Scientist: How does a small protein grip a helical surface where charged side chains crowd around nonpolar patches? Our target is a nucleotide modification associated domain-containing protein.

Target sequence: MEEMIKATEETSIAALASPAHDFTEIVKGMIETFVKKNHDYGNSFERSCNEEGLAAARIRLGDKWLRFKKLSKGEEALVKDESIRDTLLDMANYCVMTVMWMDNQKKCDNA

Starting 64-residue minibinder: SEEDEALNAEYAAQLSPRDRAIFLRDLANGVAGIDPSQPPKKESPEAEAEVKQIKAELFGEPLQ

Backbone model:
């Protein structure tokens, strides 16, 4: 009984320190951001992609990439790490949303 | 913010006329999604509930 409890705690501690856990916690944050903003603003990105195709996604990613390039240079990077983090996570979410849009287009094409 | 507006202008200047028109239209329409230029609205109990349900289903987190 005590050995099983101790092993469970050690496993949980190891999982908390693992790269897979770190990745998962970031993904959980991305889910929260997506759901909350989608509730606030609706799926305006999907509408833009419906109208313009992949150009809409490319333009959004390019905007975030310019911001990242500006934020990540020199001493500004040391001070603006939270802004850099937000920019990268927005880019990651746009990547996922673009793939979601592409997959949905295939469903419509096959229907 | 003024910094966001300056970055928007700089980026727009780098785009082809067609891509610039798309960018400016989407910016003006308040394309919000996960765009950091849009402030989050008030917290939504419905959104919080959906986040909790998704986390429970995918990661085993408690619903309460």
């Amino acid at each position: 009984m005590e050995e099983m409890i101790k092993a469970t705690e050690e496993t949980s501690i190891a999982a908390l320190a693992s790269p897979a856990h770190d990745f998962t916690e970031i993904v959980k944050g991305m889910i929260e951001t997506f759901v909350k903003k989608n509730h606030d603003y609706g799926n305006s990105f999907e509408r833009s992609c419906n109208e313009e195709g992949l150009a809409a996604a490319r333009i959004r990613l390019g905007d975030k990439w310019l911001r990242f390039k500006k934020l990540s240079k020199g001493e500004e990077a040391l001070v603006k790490d939270e802004s850099i983090r937000d920019t990268l996570l927005d880019m990651a979410n746009y990547c996922v949303m673009t793939v979601m849009w592409m997959d949905n287009q295939k469903k419509c094409d096959n229907a | 913010s003024e910094e966001d507006e300056a970055l928007n202008a700089e980026y727009a200047a780098q785009l082809s006329p067609r891509d610039r028109a798309i960018f400016l239209r989407d910016l003006a329409n308040g394309v919000a999604g996960i765009d950091p230029s849009q402030p989050p609205k008030k917290e939504s109990p419905e959104a919080e509930a959906e986040v909790k349900q998704i986390k429970a289903e995918l990661f085993g987190e408690p619903l309460q």

Colleague: It has to cover those patches while accommodating the charges, here with three helices and a long loop between the second and third. Every structure and outcome we discuss is computed, not measured.

Scientist: In the first round, does Glu61Gln, in the binder's tail, tighten predicted binding?

Colleague: No, it is about as tight, so the start remains the working design. Glutamine gives up a salt bridge to target Lys28, which appears dispensable.

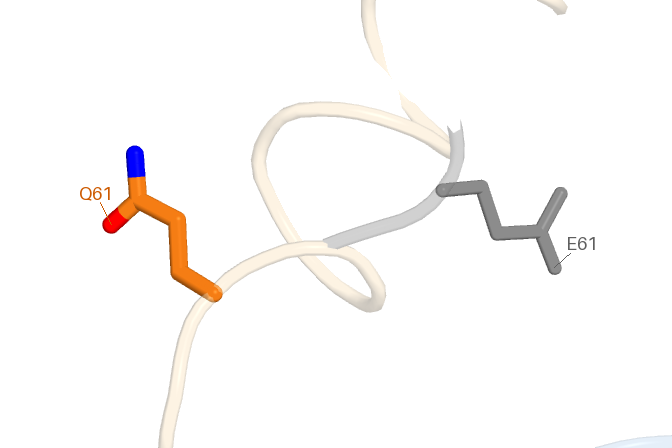
Glu61Gln, with no target residue near enough to draw; close-ups show old side chains gray, new ones orange and target residues blue. Only one of the repeated predictions is pictured each time, with dashes for its possible hydrogen bonds; the text goes by what most predictions agree on, which may be fewer bonds.

Scientist: Does Phe23Pro/Ala47Lys, in the second and third helices, improve the fit?

Colleague: No, predicted binding worsens sharply. Phe23 rests on target Ile59 and Asp63, and Ala47 on target Lys36 and His39, but the variant cannot be placed reliably. Proline may disrupt its helix, or the new lysine may repel target Lys36.

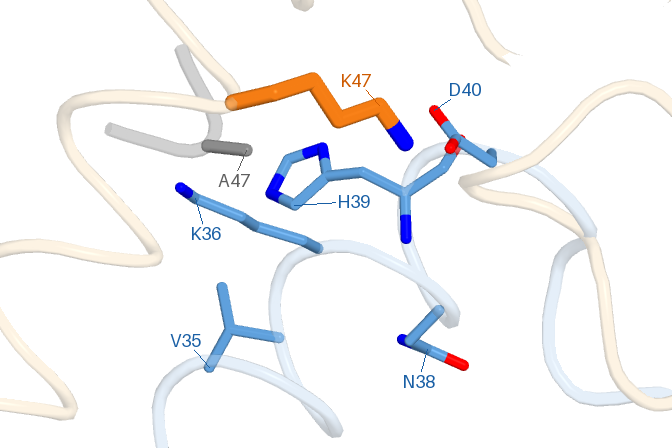
Ala47Lys overlaid on the earlier pose, near target Lys36 and His39.

Scientist: Would Gly33Ala, in the long loop, help or hurt?

Colleague: It is predicted to help, and enters the working design. Glycine only grazes the target, whereas alanine lies against target Tyr41 and makes a backbone hydrogen bond to target Lys37. Binder Asp35 also gains a hydrogen bond to target Tyr94, so the methyl group may steady the loop.

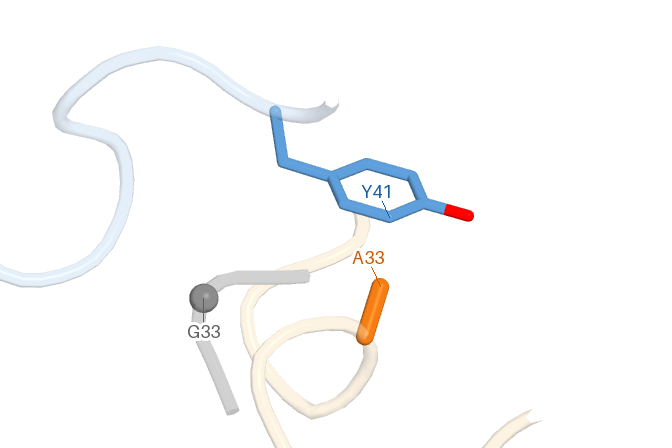
Gly33Ala beside target Tyr41.

Scientist: Does Asp19Gly/Glu50Arg, in the second and third helices, reduce affinity?

Colleague: Yes, predicted affinity falls. Glycine forfeits a salt bridge to target Arg58 and most of the contact with target Ile59. Arginine still touches target Val35 but loses glutamate's hydrogen bond to target His39. Either mutation could be responsible.

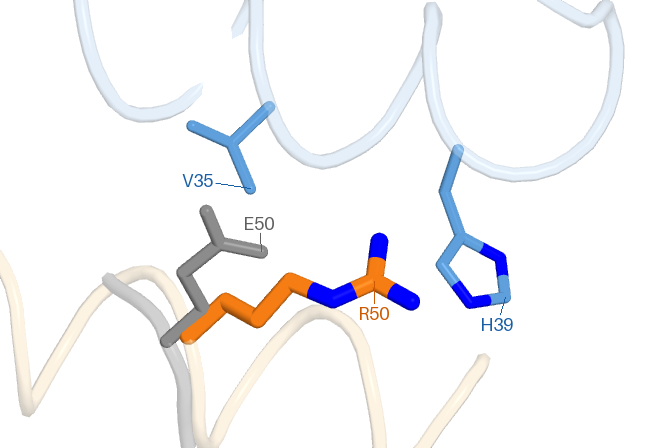
Glu50Arg near target Val35 and His39.

Scientist: Does Glu10Ala/Phe23His, in the first and second helices, gain or lose affinity?

Colleague: Neither, in the prediction, so it isn't adopted. Alanine drops a salt bridge to target Lys70 and most contact with target Leu66. Histidine keeps phenylalanine's contact with target Ile59 and adds a hydrogen bond to target Arg60, perhaps compensating.

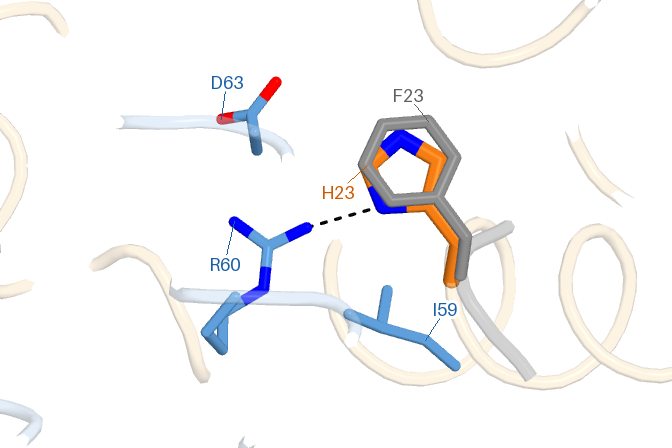
Phe23His among target Ile59, Arg60 and Asp63.

Scientist: Is binding preserved, improved or reduced by Ile34Trp/Pro36Leu in the loop?

Colleague: Improved, the prediction says, and both carry forward. Tryptophan retains isoleucine's contacts with target Lys37, Tyr94 and Met97 and reaches target Phe34 and Asn38. Leucine extends proline's contacts to target Asp86 and Leu89, and its backbone hydrogen-bonds to target Asp90. Together they probably bury more nonpolar surface.

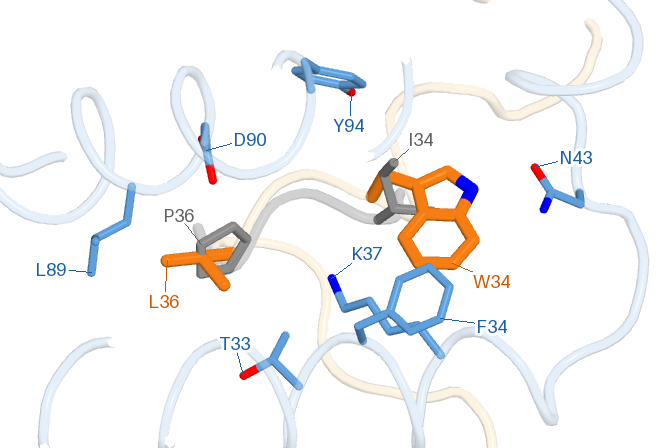
Ile34Trp/Pro36Leu with target residues including Phe34, Leu89 and Tyr94.

Scientist: Does the Glu10Lys/Asp35Gln variant bind more tightly than the working design?

Colleague: No, it is predicted to bind far less tightly. Lysine replaces the salt bridge to target Lys70 with a like charge. In the loop, glutamine loses aspartate's salt bridges to target Arg60 and Lys64, and its hydrogen bonds to target Lys37 and Tyr94. The earlier tolerance of Ala10 casts suspicion on position 35, though reversing a charge is harsher than removing it.

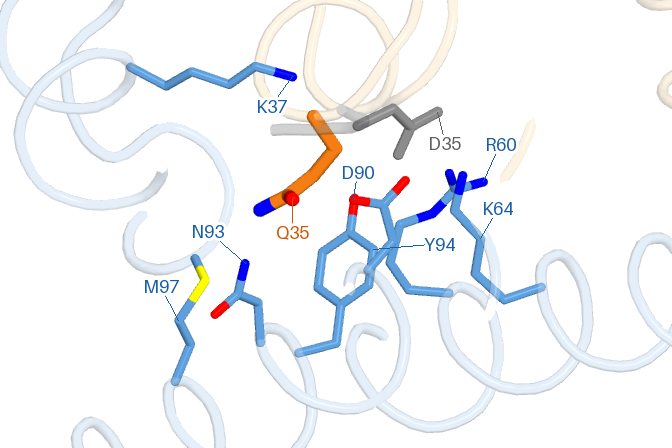
Asp35Gln near target Lys37, Arg60, Lys64 and Tyr94.

Scientist: Does Pro40Leu/Lys42Thr, later in the loop, improve complementarity?

Colleague: Yes, predicted binding improves, and both join the working design. Proline hardly reaches the target, while leucine nestles against target Lys36, Lys37 and Asp40, plausibly using the lysines' hydrocarbon stems. Position 42 only brushes target Asp40 before and after. Binder Ser44 also gains a hydrogen bond to target His39.

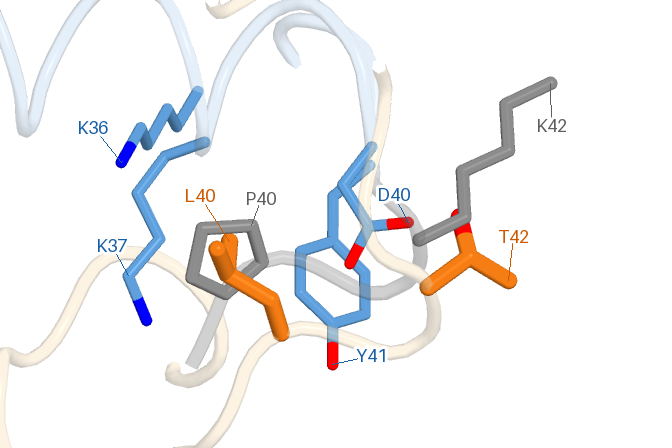
Pro40Leu/Lys42Thr beside target Lys36, Lys37, Asp40 and Tyr41.

Scientist: Would Asp4Tyr/Ala47Leu, in the first and third helices, help or hurt?

Colleague: Hurt, according to the prediction. Tyrosine leans on target Arg67 but cannot replace aspartate's salt bridge to it. Leucine finds no partners beyond alanine's, and binder Ser44 loses its hydrogen bond, possibly through crowding.

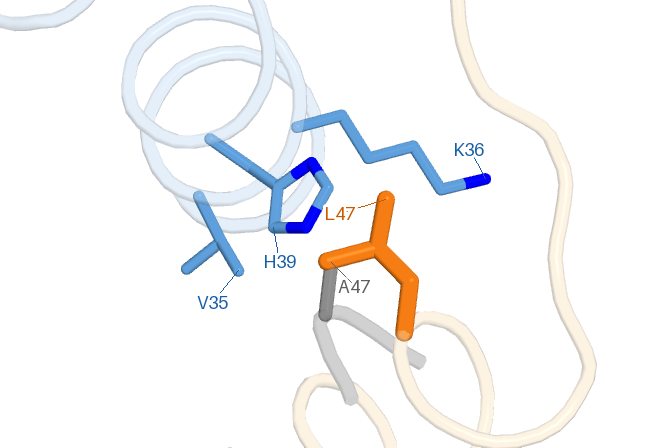
Ala47Leu near target Val35, Lys36 and His39.

Scientist: Does Leu36Ala/Phe59Leu, in the loop and third helix, lower affinity?

Colleague: Yes, computed affinity decreases. Alanine no longer reaches target Thr33 or Leu89, and Leu59 loses phenylalanine's contacts with target Thr24 and Ile31. Both smaller side chains probably leave surface uncovered.

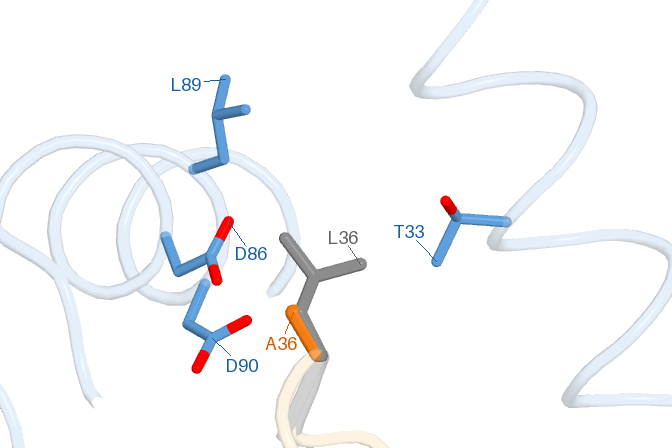
Leu36Ala with target Thr33, Asp86, Leu89 and Asp90.

Scientist: Does the loop variant Trp34Phe/Leu40Pro gain or lose affinity?

Colleague: It is predicted to lose affinity. Phenylalanine touches the same target residues as tryptophan, while proline gives up the packing against target Lys36 and Lys37. That points toward position 40, though the smaller ring may contribute.

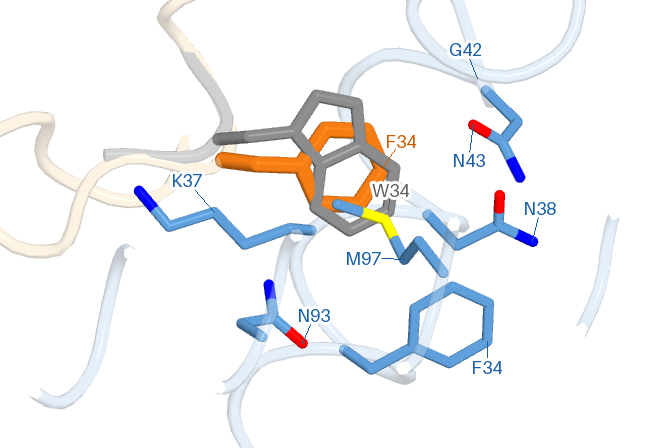
Trp34Phe among target residues including Phe34, Lys37 and Met97.

Scientist: Does Asn29Glu, in the second helix, preserve, improve or reduce binding?

Colleague: It reduces predicted binding. Asparagine merely skims target Ser44 and glutamate has no lasting partner, so the contacts don't explain this one.

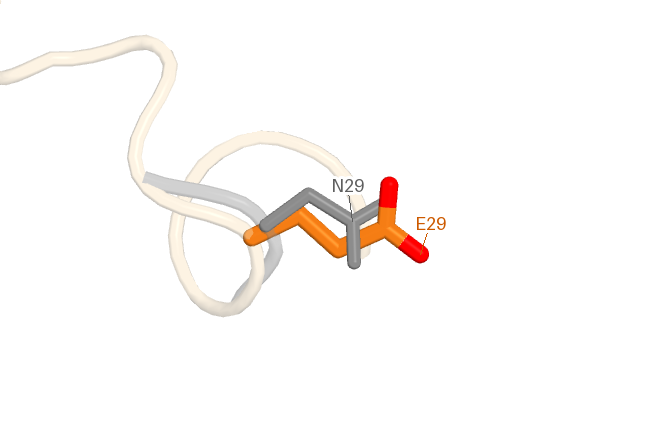
Asn29Glu, with no target residue near enough to draw.

Scientist: Does Leu36Val/Leu40Ile bind more tightly?

Colleague: No, about equally in the prediction, so the leucines stay. Valine loses target Thr33 but keeps Leu89, and isoleucine loses target Asp40 but keeps Lys36 and Lys37. Branched nonpolar side chains seem sufficient at both positions.

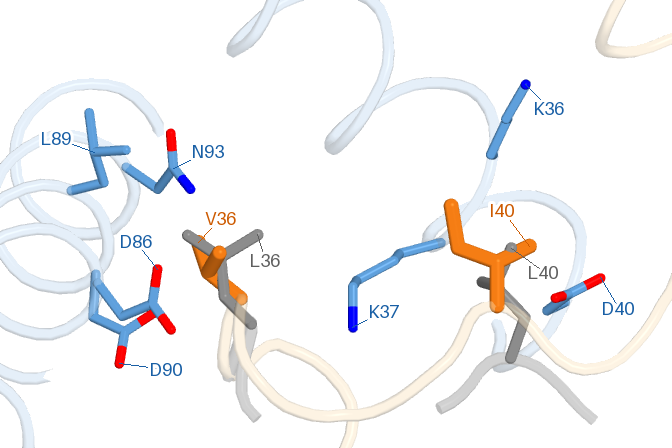
Leu36Val/Leu40Ile near target Lys36, Lys37, Asp86 and Leu89.

Scientist: Does Val31Asp/Leu36His improve the loop's fit?

Colleague: No, modelled binding is much worse. Aspartate abandons valine's packing on target Phe45 and Arg60 and its backbone hydrogen bond to target Tyr94. Histidine adds a hydrogen bond to target Asp90 but loses target Leu89. Polar groups probably suit these spots poorly, though neither mutation is isolated.

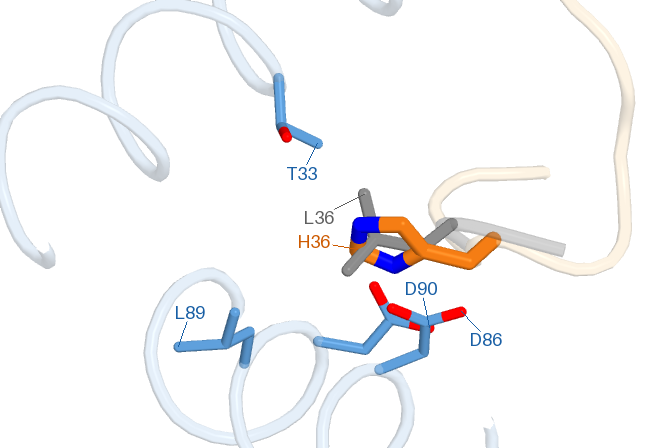
Leu36His beside target Thr33, Asp86, Leu89 and Asp90.

Scientist: Would Glu50Phe alone help or hurt?

Colleague: It is expected to hurt. Both side chains touch target Val35, and glutamate's hydrogen bond to target His39 is already absent from the working design. Binder Ala47 loses contact with target Lys36, but the cause remains unclear.

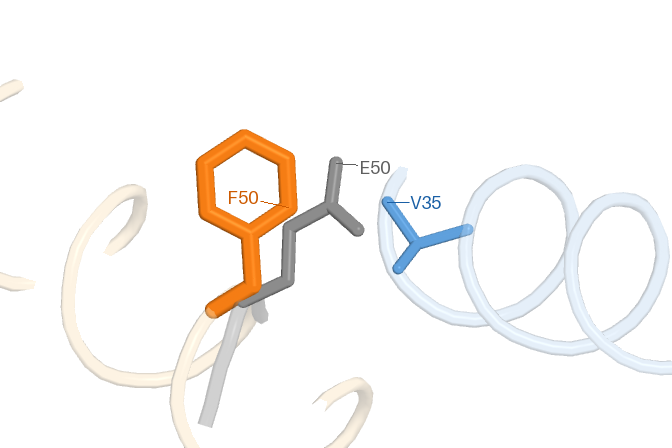
Glu50Phe beside target Val35.

Scientist: Does Arg18His/Ile22Asn, in the second helix, reduce affinity?

Colleague: Yes, predicted affinity drops steeply. Histidine loses arginine's salt bridge to target Glu52. Asparagine still touches target Glu52 and Ile59, but its polar amide is presumably a poorer partner than isoleucine for nonpolar Ile59.

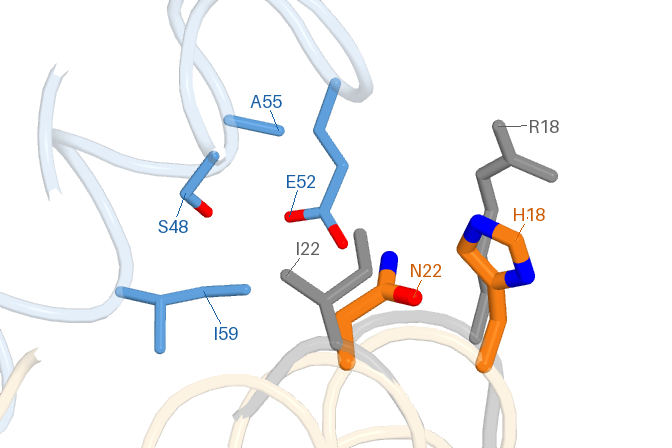
Arg18His/Ile22Asn near target Ser48, Glu52, Ala55 and Ile59.

Scientist: Does Leu40Gly/Ala47Leu gain or lose affinity?

Colleague: It loses affinity in the prediction. Glycine has no side chain to cover target Lys36 and Lys37. Leu47 again adds no partners, and binder Ser44 again loses its hydrogen bond to target His39.

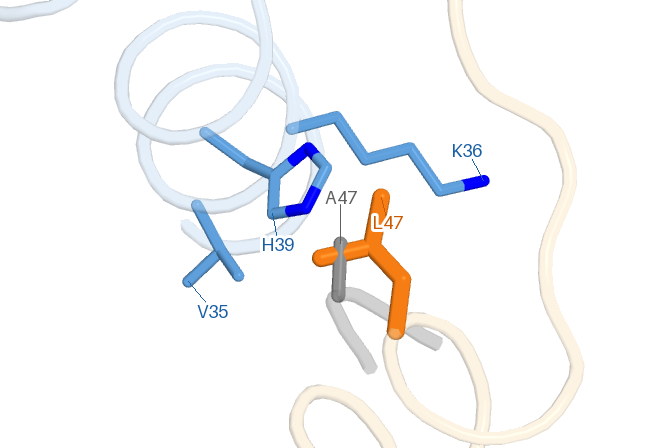
Ala47Leu alongside target Val35, Lys36 and His39.

Scientist: Which design comes out best overall?

Colleague: The one carrying Gly33Ala/Ile34Trp/Pro36Leu/Pro40Leu/Lys42Thr, all in the long loop. It is predicted to bind far better than the start, with a confidently modelled interface.

Final sequence: SEEDEALNAEYAAQLSPRDRAIFLRDLANGVAAWDLSQPLKTESPEAEAEVKQIKAELFGEPLQ

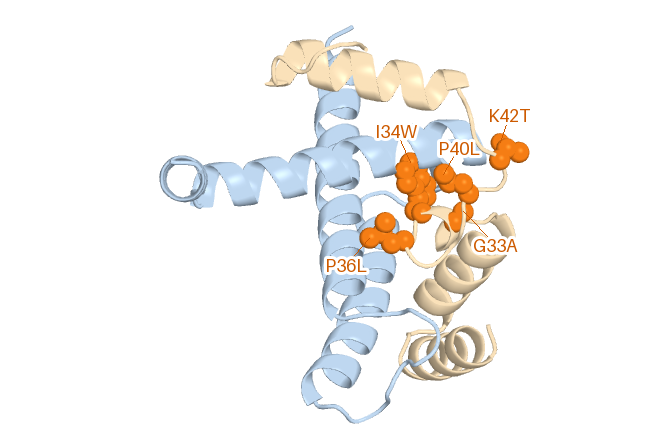
The final complex, with the target pale blue, the binder pale orange and side chains that differ from the start as orange spheres.

Scientist: So what does this target want from a binder?

Colleague: The predictions favor a closely packed loop: Val31 on target Phase-free nonpolar ring Phe45, Ala33 on target Tyr41, a large aromatic at 34 against target Phe34, Tyr94 and Met97, and branched nonpolar residues at 36 and 40. Binder Asp35 supplies a negative charge for target Arg60 and Lys64.

On the helices, they favor keeping Ile22 against target Ile59 and Phe59 against target Ile31, with binder Asp4, Arg18 and Asp19 pairing with target Arg67, Glu52 and Arg58. Binder Tyr11 also packs on target Ile59 and Leu66, but is never varied.

They disfavor glutamate at 29, phenylalanine at 50 and, judging only from paired mutations, proline at 23, bulk at 47, polar residues at 22, 31 or 36, and shrinking 36 or 40 to alanine or glycine.